# Editing a minibinder against a Methylobacteriaceae minor capsid protein

Target, a minor capsid protein from Methylobacteriaceae: MRLDLLADFLELRGIGTPGIDIFEDQMPADCRTGVLLKLPLQGIDIDHELPGYFRGKVQAIVRAQKAEDGDRLAKRVMDALTLYRHGLVDKEGREVLFINHMRPKTLPIIYPRSEGNGKEWSINMDASYVLR

Starting binder: SRKRIRRKLRRLFFYLDDYFYFDGDEPKNKVINFLKDLEKKYDFEKDKEKAKKLLKKMLKSQGVDDKQIEYILSYLFN

This is the structural model for those sequences.
Amino acid sequence: MRLDLLADFLELRGIGTPGIDIFEDQMPADCRTGVLLKLPLQGIDIDHELPGYFRGKVQAIVRAQKAEDGDRLAKRVMDALTLYRHGLVDKEGREVLFINHMRPKTLPIIYPRSEGNGKEWSINMDASYVLR
Amino acid sequence: SRKRIRRKLRRLFFYLDDYFYFDGDEPKNKVINFLKDLEKKYDFEKDKEKAKKLLKKMLKSQGVDDKQIEYILSYLFN
């Protein structure tokens, strides 16, 4: 999975800006409002029959100070990442990621931050995709 | 040879489940059954170009886009 392409896609959808309030793998502890994209830990299975074909999980974590702001942002992120037969392009305009489907397992899950103020919404997506 | 092709088809059927996930069973089953019949009728090594042409036509008829058709053809026929 190319989290950088998903971050760029969220920017195109008006959700935020990569490096400012959309992050990959790790979010700054002092960030009050933002979106984190990450992959759950996976075992590496290099014995793939189909080249570049994967089934995996993608997680988005929304951080916000107020519940209504977080609920709204989490819904926007979940809706934007709900994709069916969608190609994502690199800087040269080449389709390097094709998503067969990506969809939420559940509605966003809310929990308090372990450190600092505010709350986080976990958006857990199942994805099937081809990397080129 | 036929043993290798049948293994490739089983893996491709898994991909087709994902590709057609939201289309119901009809387009998926049409492609799967076509592939099974095609493998019975043709040798994918000796009749490569004919089998590719027929499969391409079937995939187009079920709404598969050109890039994913090329992906499937490359996988089955090298």

All structures and binding effects here are computed estimates that only experiments could confirm.

## Helices 1 and 3

The L54K mutant was set against the baseline (the best design so far, here the starting binder), and its predicted binding was far inferior. L54, in helix 3, had no steady target contact, yet the mutant could not be placed reliably on the target. Swapping leucine for a charged residue may have disturbed the binder's own fold.

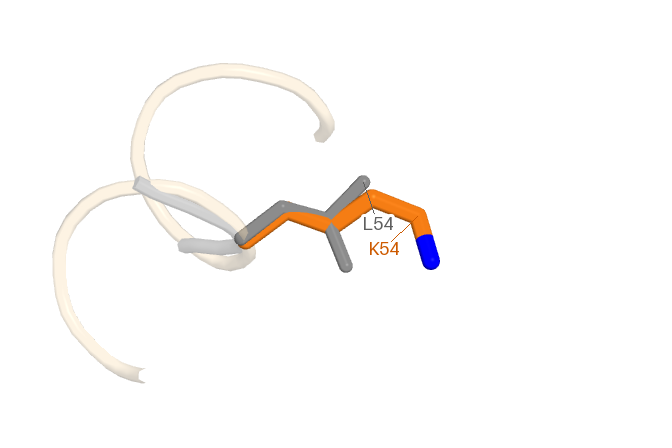
L54K overlaid on the baseline pose, with the old side chain gray and the new one orange; target residues, blue in the close-ups, are too distant to appear. Each close-up shows one of several predicted models, with close polar atoms joined by dashes; the discussion ignores those that don't recur across predictions.

Taken alone, I5L was predicted to bind about as tightly as the baseline. Neither of these similar side chains made steady target contact from helix 1.

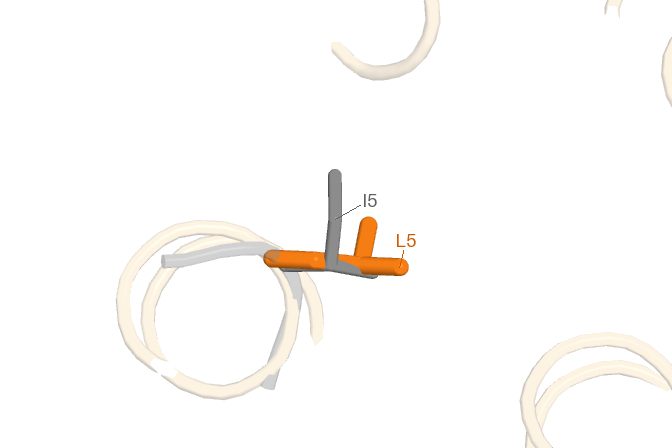
I5L, with no target residue near enough to draw.

Helix 1 was altered by R11Y+L12M+F14Q+Y15T, and its modelled grip loosened greatly. R11 had rested on target E49, L12 had grazed target L50, and F14 had lain against target Y53 and R55. Y15 had packed against target Y53, N100 and V130, hydrogen bonding to N100. No credible complex emerged, and no single edit could be blamed.

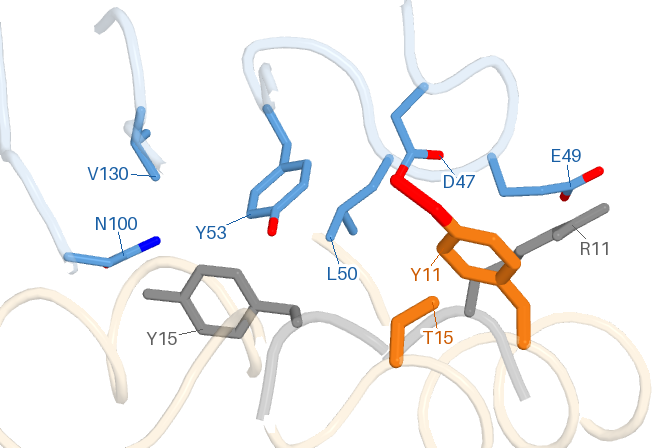
R11Y and Y15T near target E49, Y53, N100 and V130.

Y15W+D18Y+Q68I+Y75A, placed in the baseline, shifted predicted binding very unfavorably. D18 had formed a salt bridge with target R55 and hydrogen bonds with target Y53 and S128. In helix 4, Q68 had hydrogen bonded to target R132, and Y75 had covered target E49, L50 and P51. Disturbing both helices at once may explain why the pose became uncertain.

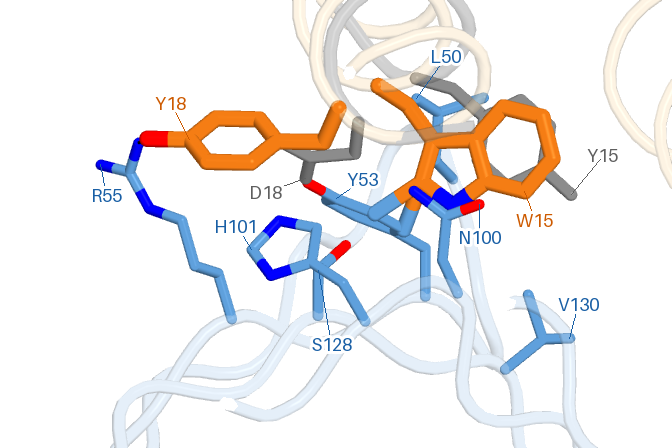
D18Y and Y15W near target Y53, R55, N100 and S128.

With Y15E introduced, computed affinity fell sharply and no dependable pose remained. Glutamate probably could not replace the ring's packing against target Y53 and V130, and a charge is costly to bury on such a surface.

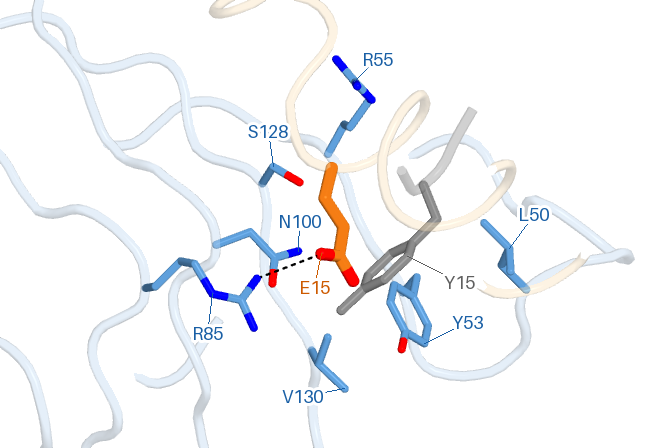
Y15E near target Y53, N100 and V130.

## Helix 4 and the end of helix 1

Swapped into the baseline, Y71F impaired predicted binding. The helix 4 ring still lay on target L50 and V130, but without its hydroxyl it lost a hydrogen bond to the backbone of target P51. Binder Y75 gained a bond to the backbone of target E49, and binder D18 packed against target Y53, apparently without compensating. This position seemed to benefit from a polar contact.

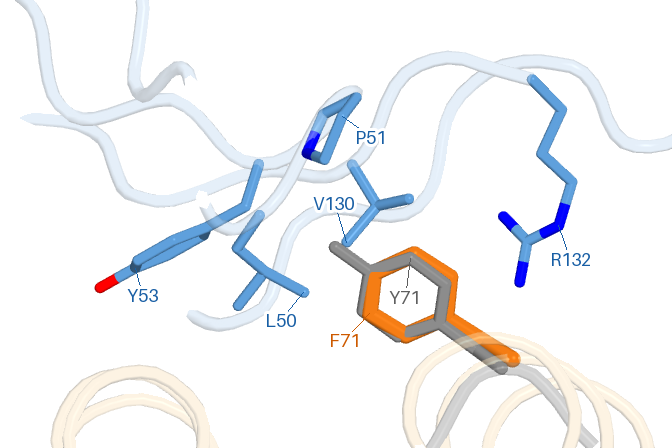
Y71F near target L50, P51 and V130.

The D18T+Y19D+F20L+Y21H mutant was predicted to be far inferior to the baseline, with no clear binding arrangement. Besides D18's salt bridge, it gave up Y19's ring against target R85 and F98, and Y21's against target H101 and R103. F20 had only brushed target Y84 and R85. The edits' separate costs could not be untangled.

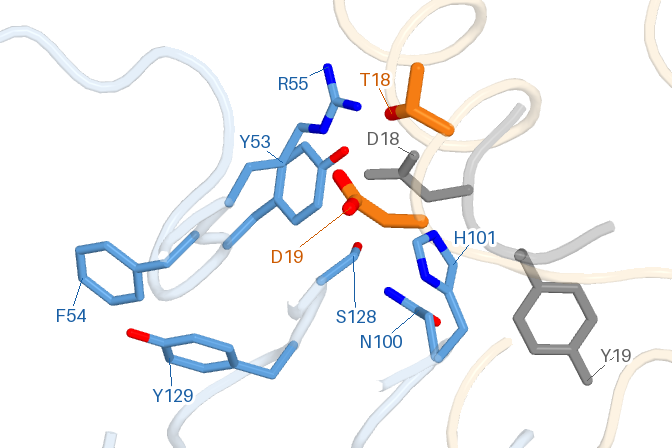
Y19D and D18T overlaid on the baseline pose, near target Y53, R55 and S128.

On its own, Y21Q was expected to bind much less tightly, and its position on the target was unresolved. Y21, in the loop after helix 1, had packed against target H101 and R103 and hydrogen bonded to R103. Glutamine can hydrogen bond too, so the missing ingredient was plausibly the broad ring.

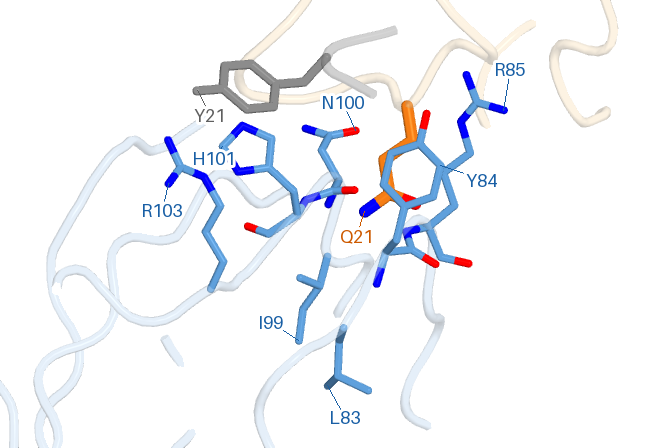
Y21Q overlaid on the baseline pose, near target H101 and R103.

The binder was altered by D18P, and its predicted grip weakened drastically, leaving no trustworthy pose. Proline removed the carboxylate that had engaged target R55, Y53 and S128. It also lacks the backbone NH a helix needs, so lost contacts and distortion could both have contributed.

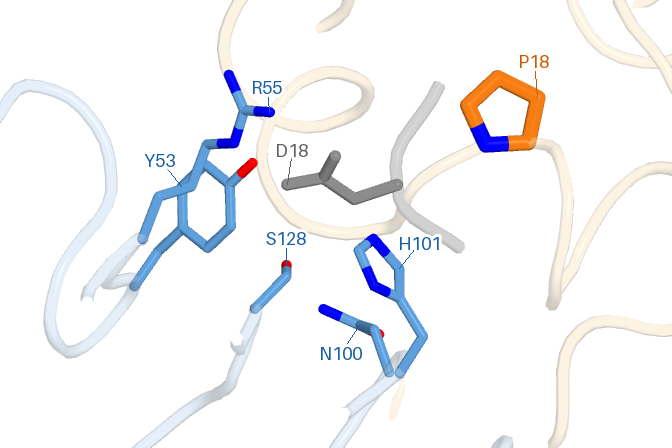
D18P overlaid on the baseline pose, near target Y53, R55 and S128.

Y15F+D65E+Q68E+Y75F moved computed binding strongly in the unfavorable direction, and the model settled on no convincing complex. Y15 lost the hydroxyl that could bond to target N100, while F75 kept a ring. Loop residue D65 had scarcely reached target F98, and E68 added a charge where glutamine had met target F98 and R132. Which edit mattered remained unclear.

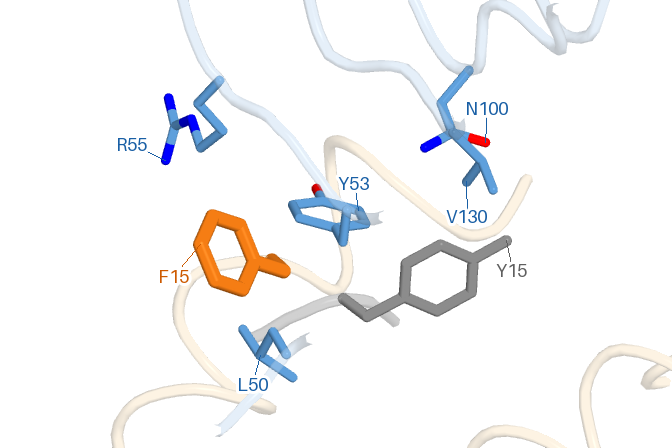
Y15F near target Y53, N100 and V130.

## Helix 1 and the following loop

With D23L introduced, predicted affinity held about steady, and the baseline was kept. The loop aspartate had hydrogen bonded to target Y84 and paired with target R85; leucine simply leaned on R85. Either packing made up the difference or those polar contacts were worth little, as is common for exposed pairs competing with water.

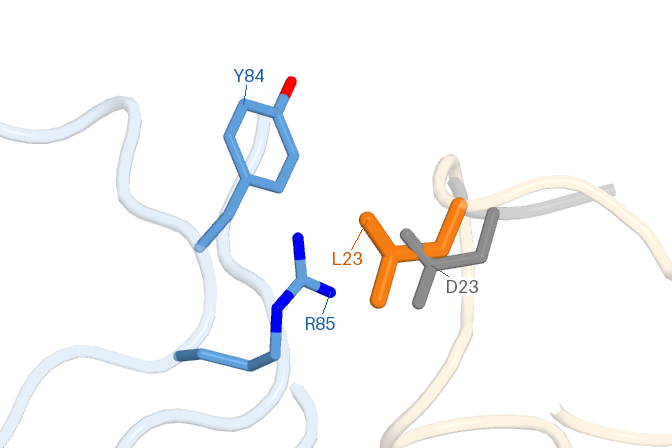
D23L near target Y84 and R85.

Swapped into the baseline, L12Q severely impaired modelled binding and left the pose in doubt. L12's marginal contact with target L50 did not explain this. The leucine may instead have helped hold helix 1 against the rest of the binder.

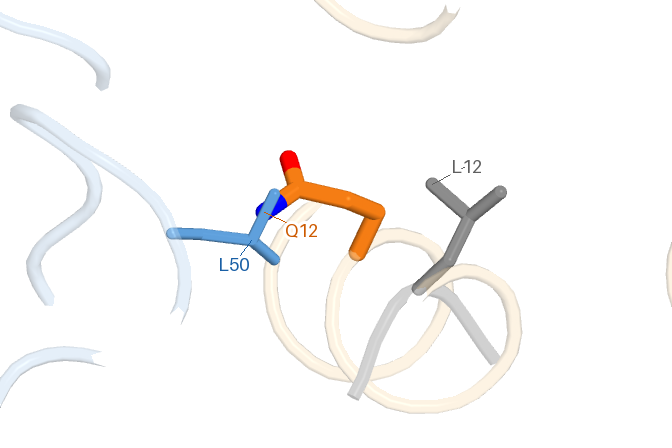
L12Q overlaid on the baseline pose, near target L50.

Set against the baseline, Y21I showed far inferior predicted binding, with no reliable placement. Isoleucine is hydrophobic but offers neither a flat face nor a hydroxyl to target H101 and R103. Together with Y21Q, this suggested that neither polarity nor hydrophobicity alone could replace tyrosine.

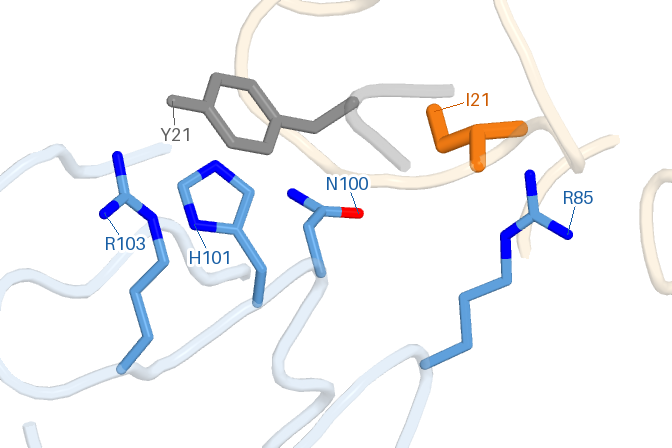
Y21I overlaid on the baseline pose, near target H101 and R103.

Taken alone, F22E was predicted to bind more tightly, and it became the baseline. The loop phenylalanine had packed against target Y84, H101 and R103. Glutamate kept the Y84 packing, added a backbone hydrogen bond to it, and formed a salt bridge with R103, probably suiting this basic patch better. Binder F20 and D23 also gained packing against target R85 and Y84, respectively.

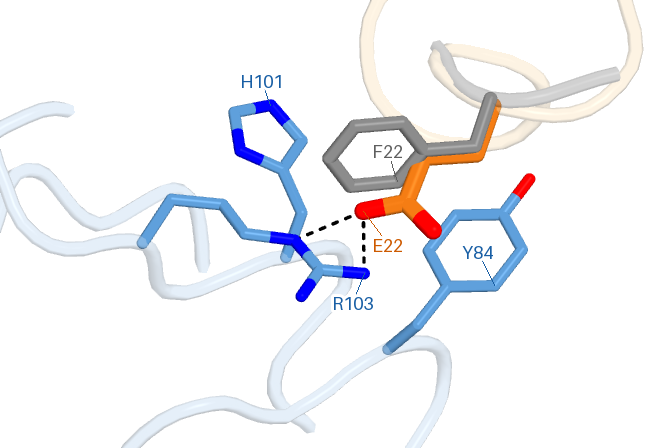
F22E near target Y84, H101 and R103.

## Helix 4 and the surrounding interface

The binder was altered by K67F, and its computed grip loosened. Lysine had touched only target E95, whereas the ring also reached target F98, V130 and R132. Binder R11 and F14 gained packing too. However, binder Y19 lost its backbone hydrogen bond to target R85, F20 lost its packing there, and Q68 lost a hydrogen bond to target E95. The bulky ring may have nudged the binder out of register.

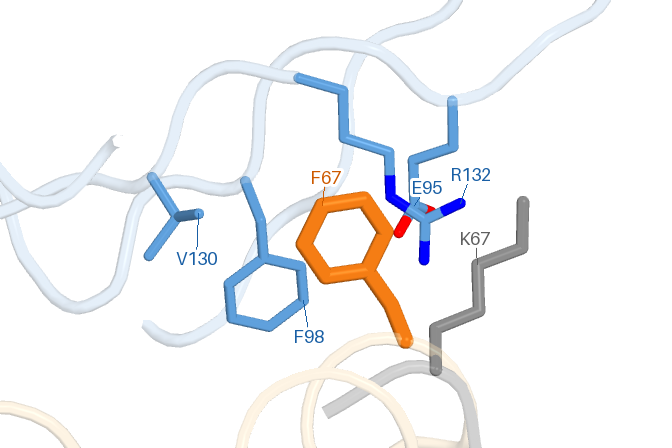
K67F near target E95, F98, V130 and R132.

F14D+D23E+Q68S+Y75F shifted predicted binding very favorably, and all four edits entered the baseline. F14 by then only skimmed target Y53, whereas D14 made a backbone hydrogen bond to it. E23 kept the hydrogen bond to target Y84 and traded the salt bridge with target R85 for packing. S68 still bonded to target R132 but let go of target E95 and F98. F75 added target E49 to its packing against L50 and P51.

Elsewhere, binder Y21 gained packing against target R103 and binder D65 against target F98, although D65 also neared the like-charged target E95. No edit could be credited alone. Y75F had now appeared in both a losing and a winning combination, showing how little a group reveals about its members.

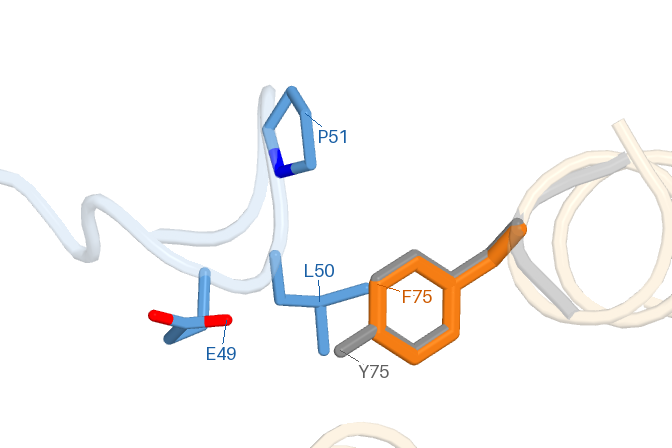
Y75F near target E49, L50 and P51.

With G63D introduced, modelled affinity stayed about level, and the edit was not kept. The loop glycine had hardly contacted target R85. Aspartate made a backbone hydrogen bond to it, with no evident net benefit.

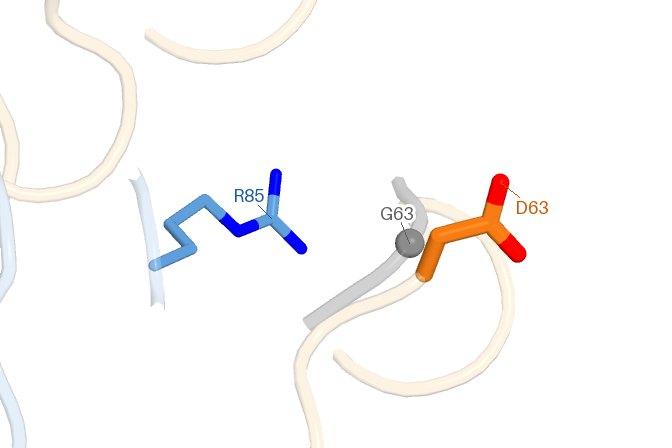
G63D near target R85.

Swapped into the baseline, Y71D boosted predicted binding and was carried forward. Aspartate gave up the packing against target L50 and V130 and the bond to target P51, forming a salt bridge with target R132 instead. Binder R11 gained packing against target L50, while binder Y15 lost target L50 and V130, and D18 lost its packing against target Y53. Read alongside Y71F, this suggested that a well-matched polar partner mattered more here than a ring.

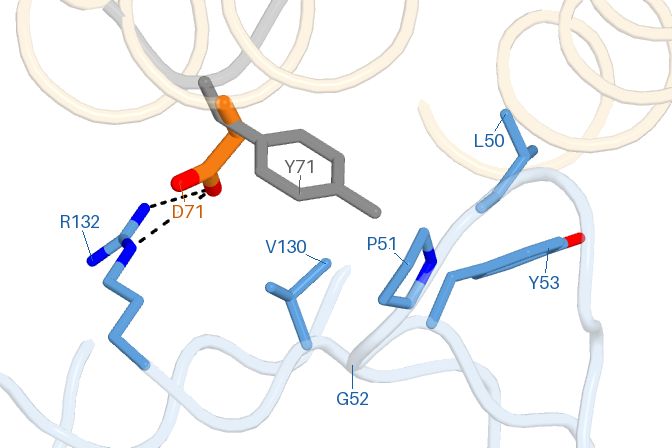
Y71D near target L50, P51, V130 and R132.

The K8R+Y15R+F20L+F75W mutant was set against the baseline, and its computed binding was far inferior, with no secure pose. K8 had touched target E49, Y15 target Y53, and F75 target L50 and P51, while F20 had only grazed target Y84 and R85. Losing Y15 was a plausible cause, given Y15E, but was not isolated.

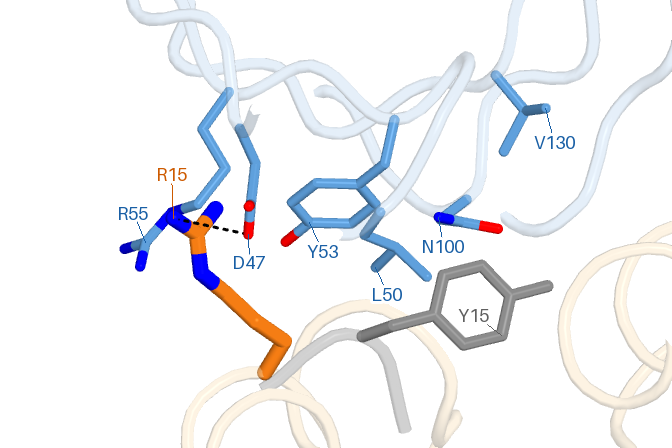
Y15R near target Y53, R55 and N100.

## What the target wants from a binder

The best design combined F14D+F22E+D23E+Q68S+Y71D+Y75F and was predicted to bind far better than the start: SRKRIRRKLRRLFDYLDDYFYEEGDEPKNKVINFLKDLEKKYDFEKDKEKAKKLLKKMLKSQGVDDKSIEDILSFLFN

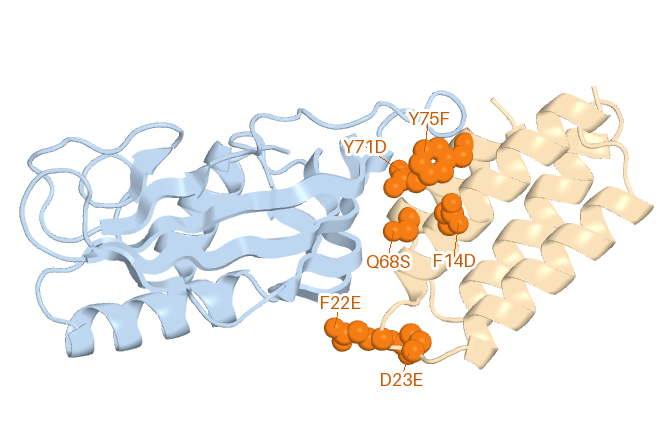
The final complex, with the target pale blue, the binder pale orange and the changed side chains as orange spheres.

The predictions favor acidic binder residues facing the target's arginines: D18 at R55, E22 at R103 and D71 at R132. They also favor keeping binder Y15 against target Y53 and binder Y21 against target H101 and R103. Every mutant replacing Y15, D18 or Y21 fared far worse, although several carried other edits.

With less direct evidence, the final model supports binder Y19 against target R85 and F98, and F75 against target L50 and P51. Basic R7, K8 and R11 on the binder faced the target's acidic D47 and E49. D14, E23, S68 and F75 were favored only as a set.

The predictions argue against polar replacements for binder L12 and L54, despite their minimal or absent target contact, and against proline at 18 or phenylalanine at 67 or 71. Binder positions 5, 23 and 63 tolerated the single edits tried. Overall, the models favor matched charges around the retained tyrosines over added hydrophobic bulk.